# Mutating a minibinder against an Ignicoccus Zn binding domain-containing protein

The target is a Zn binding domain-containing protein from Ignicoccus.

Target sequence: MGRRKRRKKIIRRRPTLPNVFQCPHCGAQTLIIDIVTNKREGTRKAIIRCGTCHLYYEIDVTDNPLADKAWVYGKFIDAYYEGRVPLPESEEAEE

Starting binder: PPKAAIIAIKIRIYRQYIEYYREYLEEAGDGDGDGEDDEEIEQIIQYLERLIQYYERLLAEASG

The two are predicted to dock like this:
Amino acid sequence: MGRRKRRKKIIRRRPTLPNVFQCPHCGAQTLIIDIVTNKREGTRKAIIRCGTCHLYYEIDVTDNPLADKAWVYGKFIDAYYEGRVPLPESEEAEE
Amino acid sequence: PPKAAIIAIKIRIYRQYIEYYREYLEEAGDGDGDGEDDEEIEQIIQYLERLIQYYERLLAEASG
Repeated sequence: MGRRKRRKKIIRRRPTLPNVFQCPHCGAQTLIIDIVTNKREGTRKAIIRCGTCHLYYEIDVTDNPLADKAWVYGKFIDAYYEGRVPLPESEEAEE
Repeated sequence: PPKAAIIAIKIRIYRQYIEYYREYLEEAGDGDGDGEDDEEIEQIIQYLERLIQYYERLLAEASG
């Protein structure tokens, strides 16, 4: 029965998923993916950023309600190796 | 890197997430009233499994 009596807080609702990934630019395990919904516009987007080299990318995932961080990482890796991800400014020559 | 290496990265990540989702479903396991999350998670698992099957076919075709 779906009654809401006092609920125990110990019901952890979500598994602990890996929320950091290896950055394809610098190799550090500091790539973070956040998926955010804009309710006013009815859009979803993924924000991908590296905490080490400051790589940054956004992917519109509005059309895929099943997109999770794993799916987004796959799309991001495609974009990176196809040259669509702008590289961050660095103090070394980029080229 | 070659396309096959990129595809392998995707398959590895998708499998890791599927494993975590299945562990979550086992912990929540007897349907104690919060089935909306479980159904969404099951749909995500099925979607990732279809992606893995697709990419495994691409790898097999690239080998042939």

All structures and binding effects here are computed predictions, with no experimental measurements behind them.

## Round 1: Pro1Arg, Tyr21Phe, Ile44Asn

What happens when the binder's N-terminus and both helices change?

Prediction: Modelled binding is far weaker, and the starting design remains the current lead. Phe21 lacks the hydroxyl that hydrogen-bonds to target Asp68, and polar Asn44 replaces a hydrophobic partner of target Leu66. Either may matter, but the complex is too uncertain to tell.

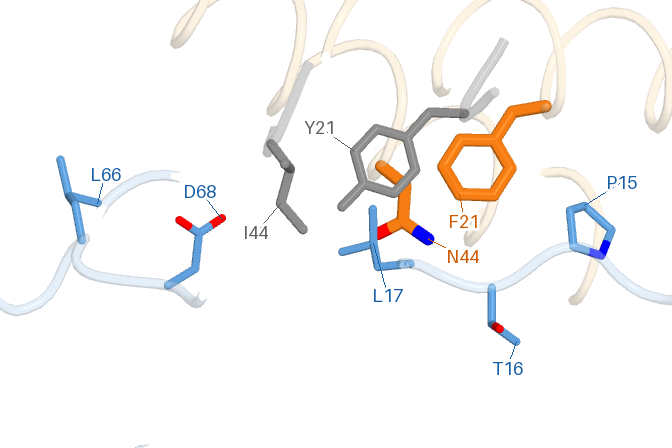
Tyr21Phe and Ile44Asn, with old side chains gray, new ones orange, and target residues, including Leu17, Leu66 and Asp68, blue. These views use one predicted model apiece and draw its polar contacts as dashes; the text goes by what most predictions agree on, which may be fewer bonds.

## Round 2: Ile13Leu, Gln43Glu, Leu51Val

How do these three helical substitutions fare?

Prediction: The variant is predicted to bind far worse and cannot be placed reliably. In the current lead, Ile13 meets target Ala70 and Tyr73, Gln43 meets target Leu66, and Leu51 grazes target Trp71. Charge beside that target leucine could be unfavorable.

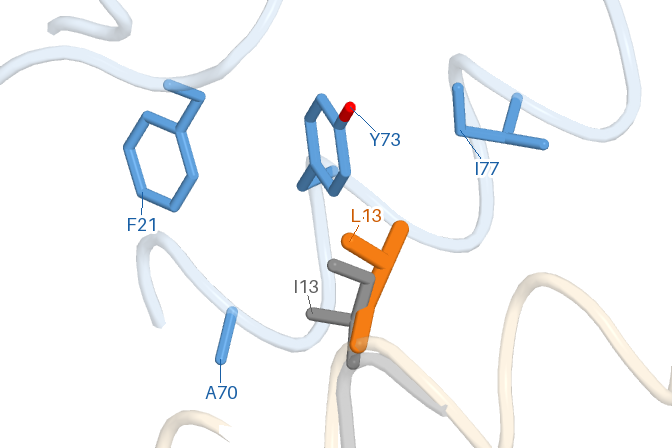
Ile13Leu with target Phe21, Ala70, Tyr73 and Ile77.

## Round 3: Tyr24Ile, Glu27Ile, Gly31Glu

What comes of altering the end of helix 1 and the following loop?

Prediction: Modelled binding is about the same, so the current lead stays. Ile24 gives up tyrosine's contacts with target Arg13, Arg14 and Pro15, while Ile27 only brushes that stretch and Glu31 finds no lasting partner. Tyr24 therefore seems replaceable.

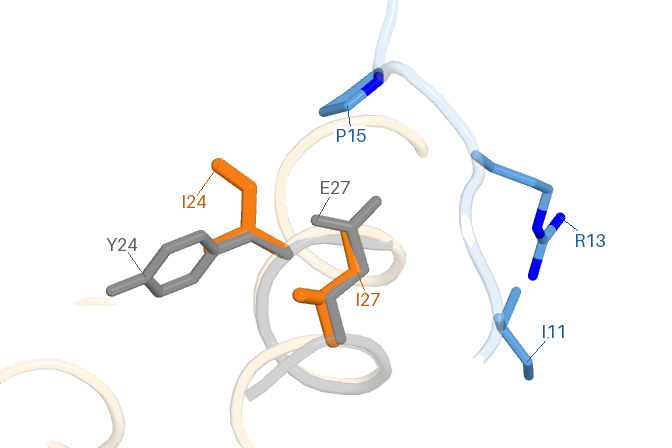
Tyr24Ile and Glu27Ile near target Arg13 and Pro15, with the old binder overlaid on the new pose.

## Round 4: Tyr21Met, Tyr24His, Ile41Met

What follows from replacing two helix 1 tyrosines and a helix 2 isoleucine?

Prediction: The modelled interface deteriorates sharply, leaving no trustworthy arrangement. Methionine cannot reproduce Tyr21's hydrogen bond to target Asp68. That loss is a plausible cause, since Tyr24 appears replaceable and Ile41 has no consistent target contact.

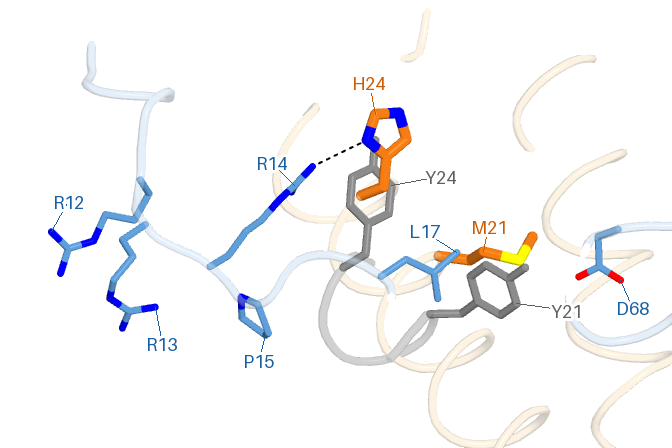
Tyr24His and Tyr21Met with target Arg14, Pro15, Leu17 and Asp68.

## Round 5: Ile13Leu, Tyr20Asn, Leu48Asp

How does the binder respond when each helix gains polarity?

Prediction: Expected binding is much weaker. Asp48 puts a negative charge near target Asp68, suggesting repulsion. Asn20 still reaches target Leu17 but loses Pro18, whereas Leu13 keeps its partners and adds target Phe21.

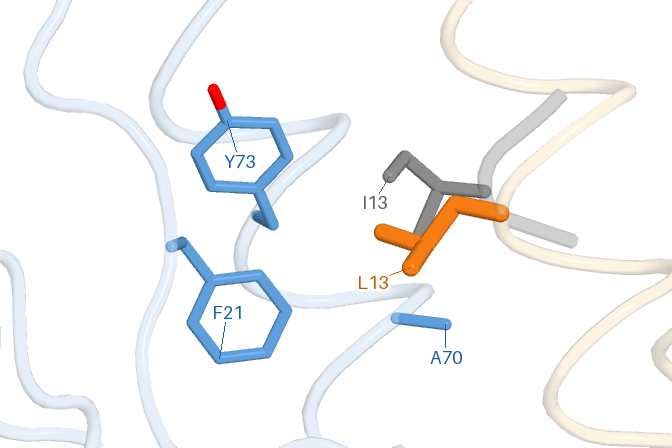
Ile13Leu with target Phe21, Ala70 and Tyr73.

## Round 6: Lys10Phe, Tyr21Asp, Tyr24Glu

What does a more negative helix 1 do?

Prediction: This design is predicted to bind far worse, and its placement is uncertain. Phe10 cannot form lysine's salt bridge to target Asp78, and Asp21 may repel target Asp68, which the tyrosine hydrogen-bonds.

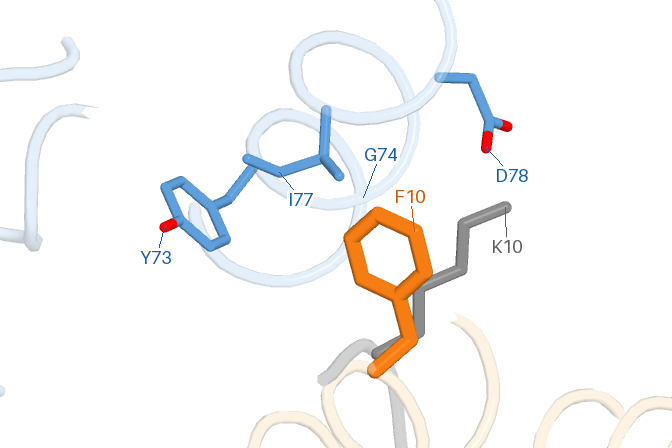
Lys10Phe near target Gly74 and Asp78, with the variant overlaid on the earlier pose.

## Round 7: Ile9Leu, Tyr17Phe, Gln43Met

How does reducing polarity on both helices play out?

Prediction: The modelled interface improves, making this the current lead. Where Ile9 skims target Tyr73, Leu9 rests against both Tyr73 and Ile77. Phe17 gives up a hydrogen bond to the target's Pro18 backbone but stays among target Leu17, Phe21, Lys69 and Ala70. Met43 offers target Leu66 a more hydrophobic neighbor. Better nonpolar matching may explain the joint gain.

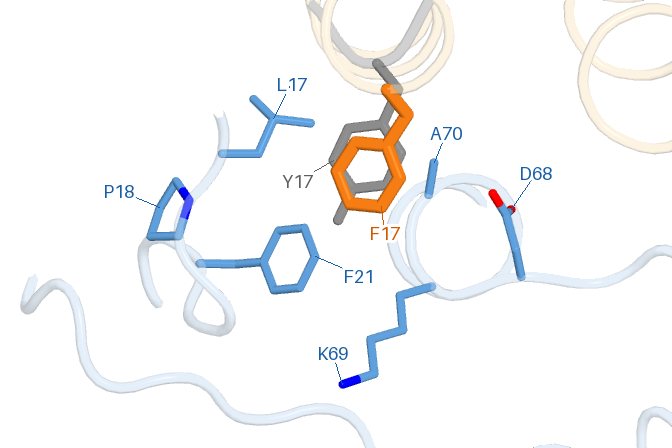
Tyr17Phe with target Leu17, Pro18, Phe21, Lys69 and Ala70.

## Round 8: Phe17Ile, Asp34Leu, Tyr47Phe

What results from one mutation in each helix and one between them?

Prediction: Computed binding is far weaker, with no dependable model of the complex. Branched Ile17 may fail to fill the ring's place among target Leu17, Phe21 and Ala70. Phe47 also lacks the hydroxyl for hydrogen bonding at target Asn64 and Trp71, so the cause remains ambiguous.

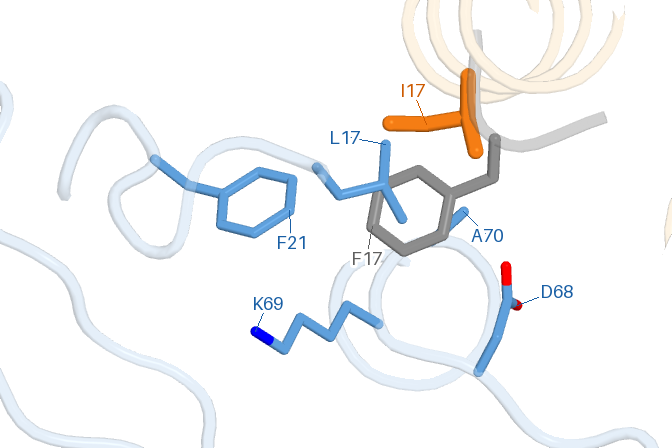
Phe17Ile with target Leu17, Phe21, Lys69 and Ala70.

## Round 9: Tyr20Ile, Tyr24Met, Tyr47Phe

What if three helical tyrosines become nonpolar residues?

Prediction: The variant is predicted to bind better and becomes the current lead. Ile20 adds target Thr16 and Pro18 to its contacts with Pro15 and Leu17. Met24 trades target Arg13 for Pro15 and Leu17, whose hydrocarbon surfaces plausibly suit it. Phe47 loses its hydrogen bonds but stays against target Leu66 and Trp71, which points toward Phe17Ile as the likelier problem in round 8.

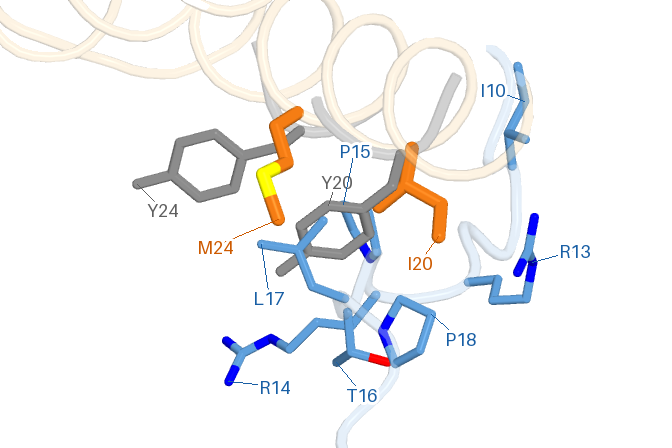
Tyr20Ile and Tyr24Met along target Arg13 through Pro18.

## Round 10: Lys3Arg, Glu27Ile, Ile44Gln

What is the effect of a less polar loop and a more polar helix 2?

Prediction: Expected binding is essentially unchanged, and the current lead is kept. Gln44 hydrogen-bonds to target Asp68 and the Leu66 backbone, perhaps only repaying the cost of shedding water. Ile27 touches target Pro15 as glutamate does, and Arg3 stays unengaged.

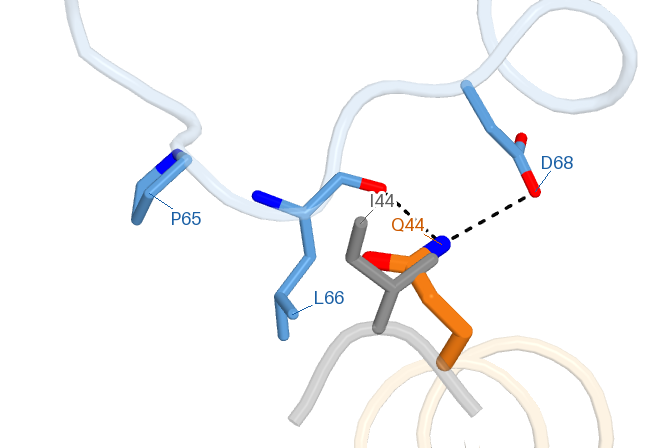
Ile44Gln with target Pro65, Leu66 and Asp68.

## Round 11: Ile13Val, Glu27Ile, Glu36Phe

What happens when two loop glutamates turn hydrophobic and a helix 1 residue shrinks?

Prediction: Modelled binding is stronger, and all three mutations enter the current lead. Ile27 shifts from target Pro15 to Arg12, Arg13 and Arg14, and both it and Met24 form backbone hydrogen bonds with target Arg14. Phe36 newly reaches target Asp68, while Val13 retains target Ala70 and Tyr73. Glu27Ile also appears in two neutral rounds, so any benefit probably depends on its companions.

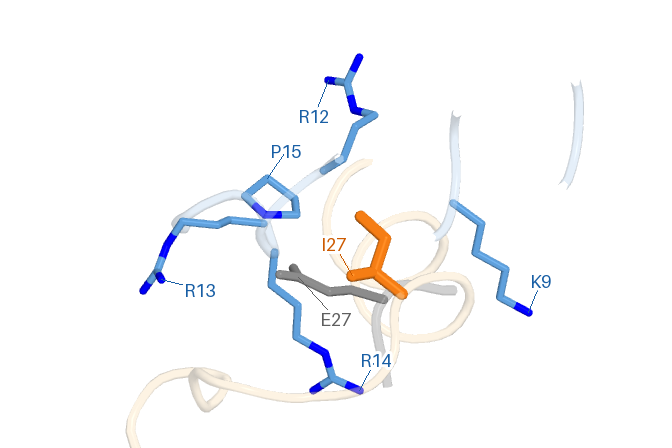
Glu27Ile beside target Arg12 through Pro15.

## Round 12: Lys3Arg, Ile6Leu, Glu26Arg

How do mutations at both ends of helix 1 fare?

Prediction: The modelled interface deteriorates. Leu6 extends from target Tyr81 to Pro24, Ile77 and Tyr80, and Arg3 reaches target Tyr81. However, Pro1 leaves that tyrosine, Leu9 leaves target Ile77, and Met24 loses its backbone bond to target Arg14. The new contacts may displace more useful ones.

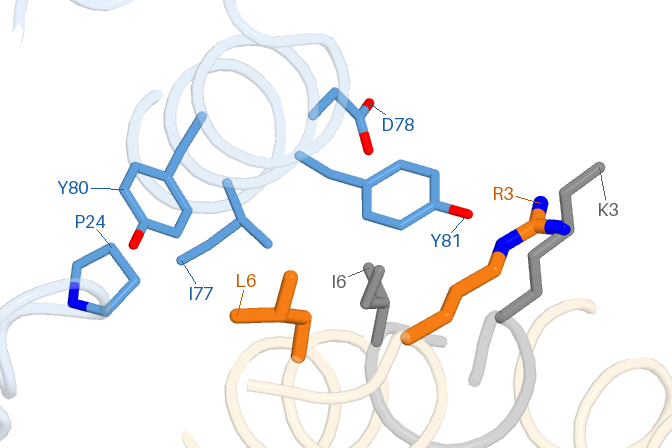
Ile6Leu and Lys3Arg with target Pro24, Ile77, Tyr80 and Tyr81.

## Round 13: Glu39Arg, Ile44Gln, Tyr54Lys

What does a more positive, more polar helix 2 bring?

Prediction: This variant is predicted to bind worse. Gln44 again hydrogen-bonds to target Leu66 and Asp68, while Arg39 and Lys54 have no lasting partners. Elsewhere, Met24 releases target Arg14 and Ile27 releases target Arg12. Contacts at the mutated positions do not explain the decline.

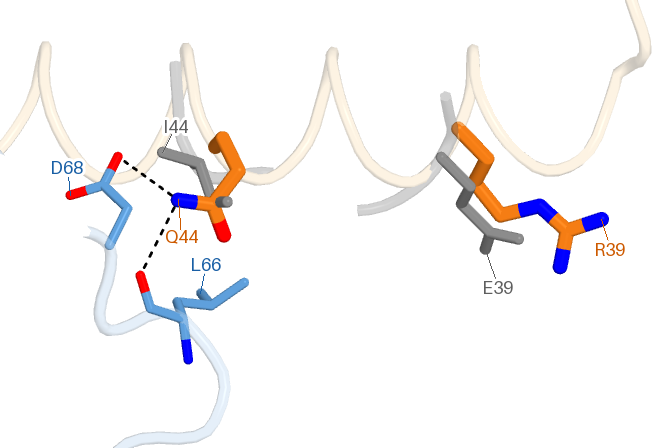
Ile44Gln and Glu39Arg with target Leu66 and Asp68.

## Round 14: Glu26Gln, Leu48Arg, Leu51Tyr

What if two helix 2 leucines grow while helix 1 drops a charge?

Prediction: Computed binding is weaker. Arg48 turns a marginal contact into a salt bridge with target Asp68 and leans on Trp71. Meanwhile, binder Phe47 and Tyr51 no longer touch that tryptophan, and Ile44 leaves target Asp68. The salt bridge may not compensate for disturbed packing.

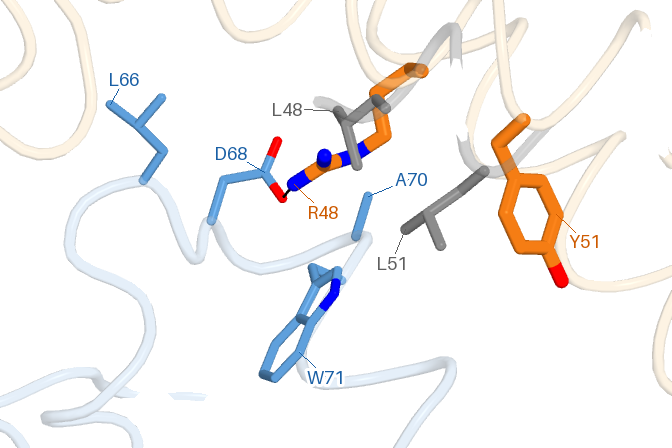
Leu48Arg and Leu51Tyr with target Asp68, Ala70 and Trp71.

## Round 15: Ile6Phe, Tyr21Ser, Glu26Ile

What follows when helix 1 gains one ring and loses another?

Prediction: The modelled interface deteriorates greatly. Phe6 adds target Ile77 and Tyr80, but short Ser21 loses the hydrogen bond to target Asp68 and scarcely reaches Leu17. Met24 also lets go of target Arg14 and Thr16. Every variant replacing Tyr21 so far fares far worse, suggesting that both its ring and hydroxyl matter.

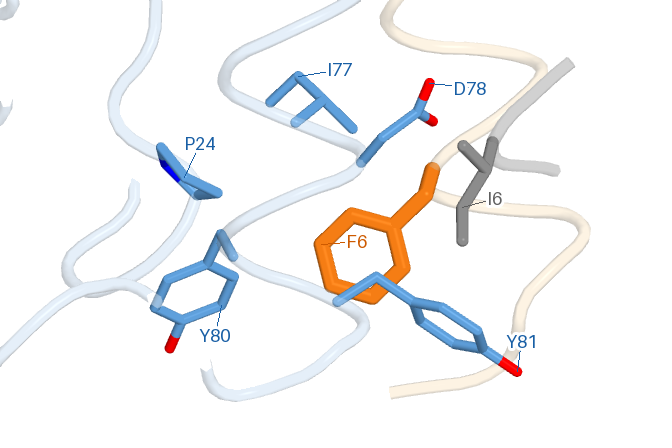
Ile6Phe with target Ile77, Tyr80 and Tyr81.

## Round 16: Pro1Ser, Glu26Arg, Ile44Leu

How does a new N-terminal residue combine with a mutation in each helix?

Prediction: Binding is expected to weaken. Leu44 keeps target Leu66 and Asp68, but Ser1 loses proline's contact with target Tyr81. Arg26 has no steady partner, yet nearby Met24 and Ile27 lose contacts with the target's arginine-rich loop, possibly through charge repulsion.

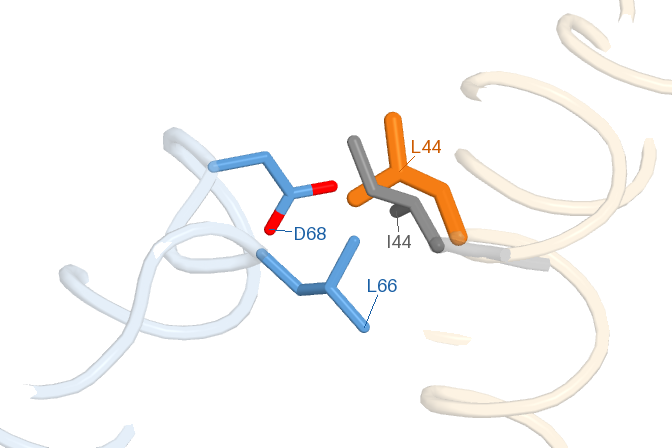
Ile44Leu with target Leu66 and Asp68.

## Round 17: Leu9Val, Ile20Trp, Met24Gln

What comes of changing size and polarity along helix 1?

Prediction: The design is predicted to bind worse. Shorter Val9 misses target Ile77, bulky Trp20 exchanges target Pro18 for Thr16, and Gln24 merely grazes target Pro15. Positions 24 and 27 both lose their backbone bonds to target Arg14, suggesting that side-chain fit helps hold those backbones together.

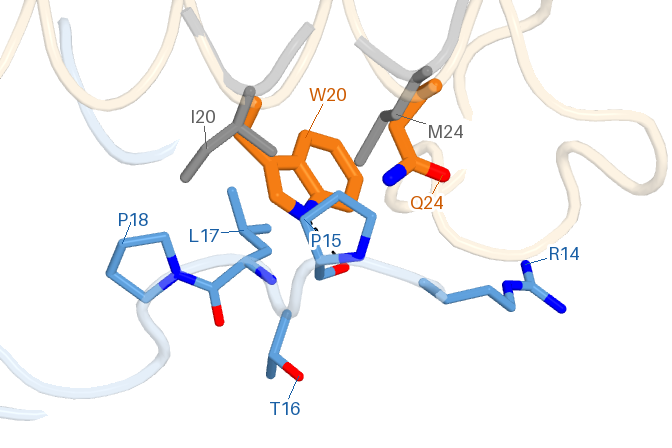
Ile20Trp and Met24Gln along target Arg14 through Pro18.

## Round 18: Ile20Thr, Glu23Met, Leu48Phe

What do two helix 1 mutations and a new ring on helix 2 produce?

Prediction: Modelled binding is weaker. Phe48 settles against target Asp68, Ala70 and Trp71, but Met23 forfeits a salt bridge to target Arg12, Thr20 loses target Pro18, and Met24 loses target Arg14. A looser hold on this loop may outweigh the added packing.

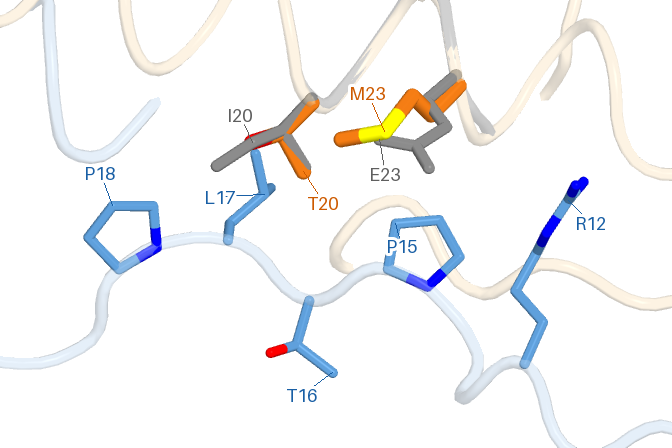
Ile20Thr and Glu23Met with target Arg12, Pro15, Leu17 and Pro18.

## What the target wants from a binder

The best design comes from round 11 and is predicted to bind far better than the starting binder. It carries Ile9Leu, Ile13Val, Tyr17Phe, Tyr20Ile, Tyr24Met, Glu27Ile, Glu36Phe, Gln43Met and Tyr47Phe.

Final binder: PPKAAIIALKIRVYRQFIEIYREMLEIAGDGDGDGFDDEEIEMIIQFLERLIQYYERLLAEASG

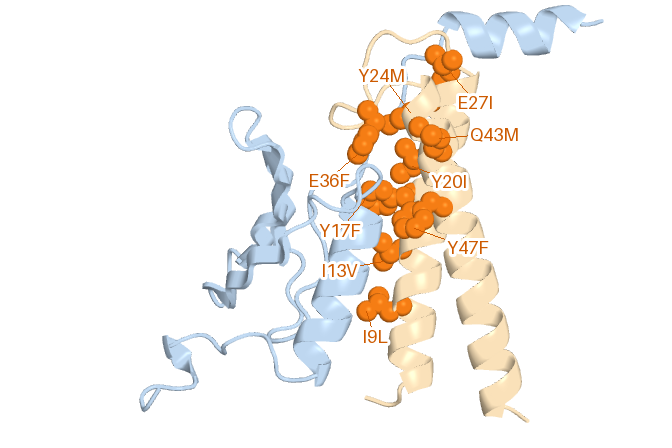
The final complex, with the target pale blue, the binder pale orange, and side chains that differ from the start as orange spheres.

The predictions favor a largely hydrophobic face on helix 1, although mutations come in groups, so individual preferences are inferred. Binder Pro1, Ile6, Leu9 and Val13 supply aliphatic surfaces for the target helix from Ala70 to Tyr81. Position 17 favors an aromatic ring, while nonpolar Ile20, Met24 and Ile27 follow the target loop from Arg12 to Pro18, the latter two making backbone hydrogen bonds. On helix 2, hydrophobic Met43, Ile44 and Phe47 surround target Leu66, with the ring also meeting target Trp71.

A few polar partners complete the favored pattern: binder Tyr21 for target Asp68, Lys10 for target Asp78, and Glu23 for target Arg12. The predictions argue against removing the rings at 17 and 21, placing acids near target Asp68, or gaining contacts elsewhere at the expense of the target's arginine-rich loop.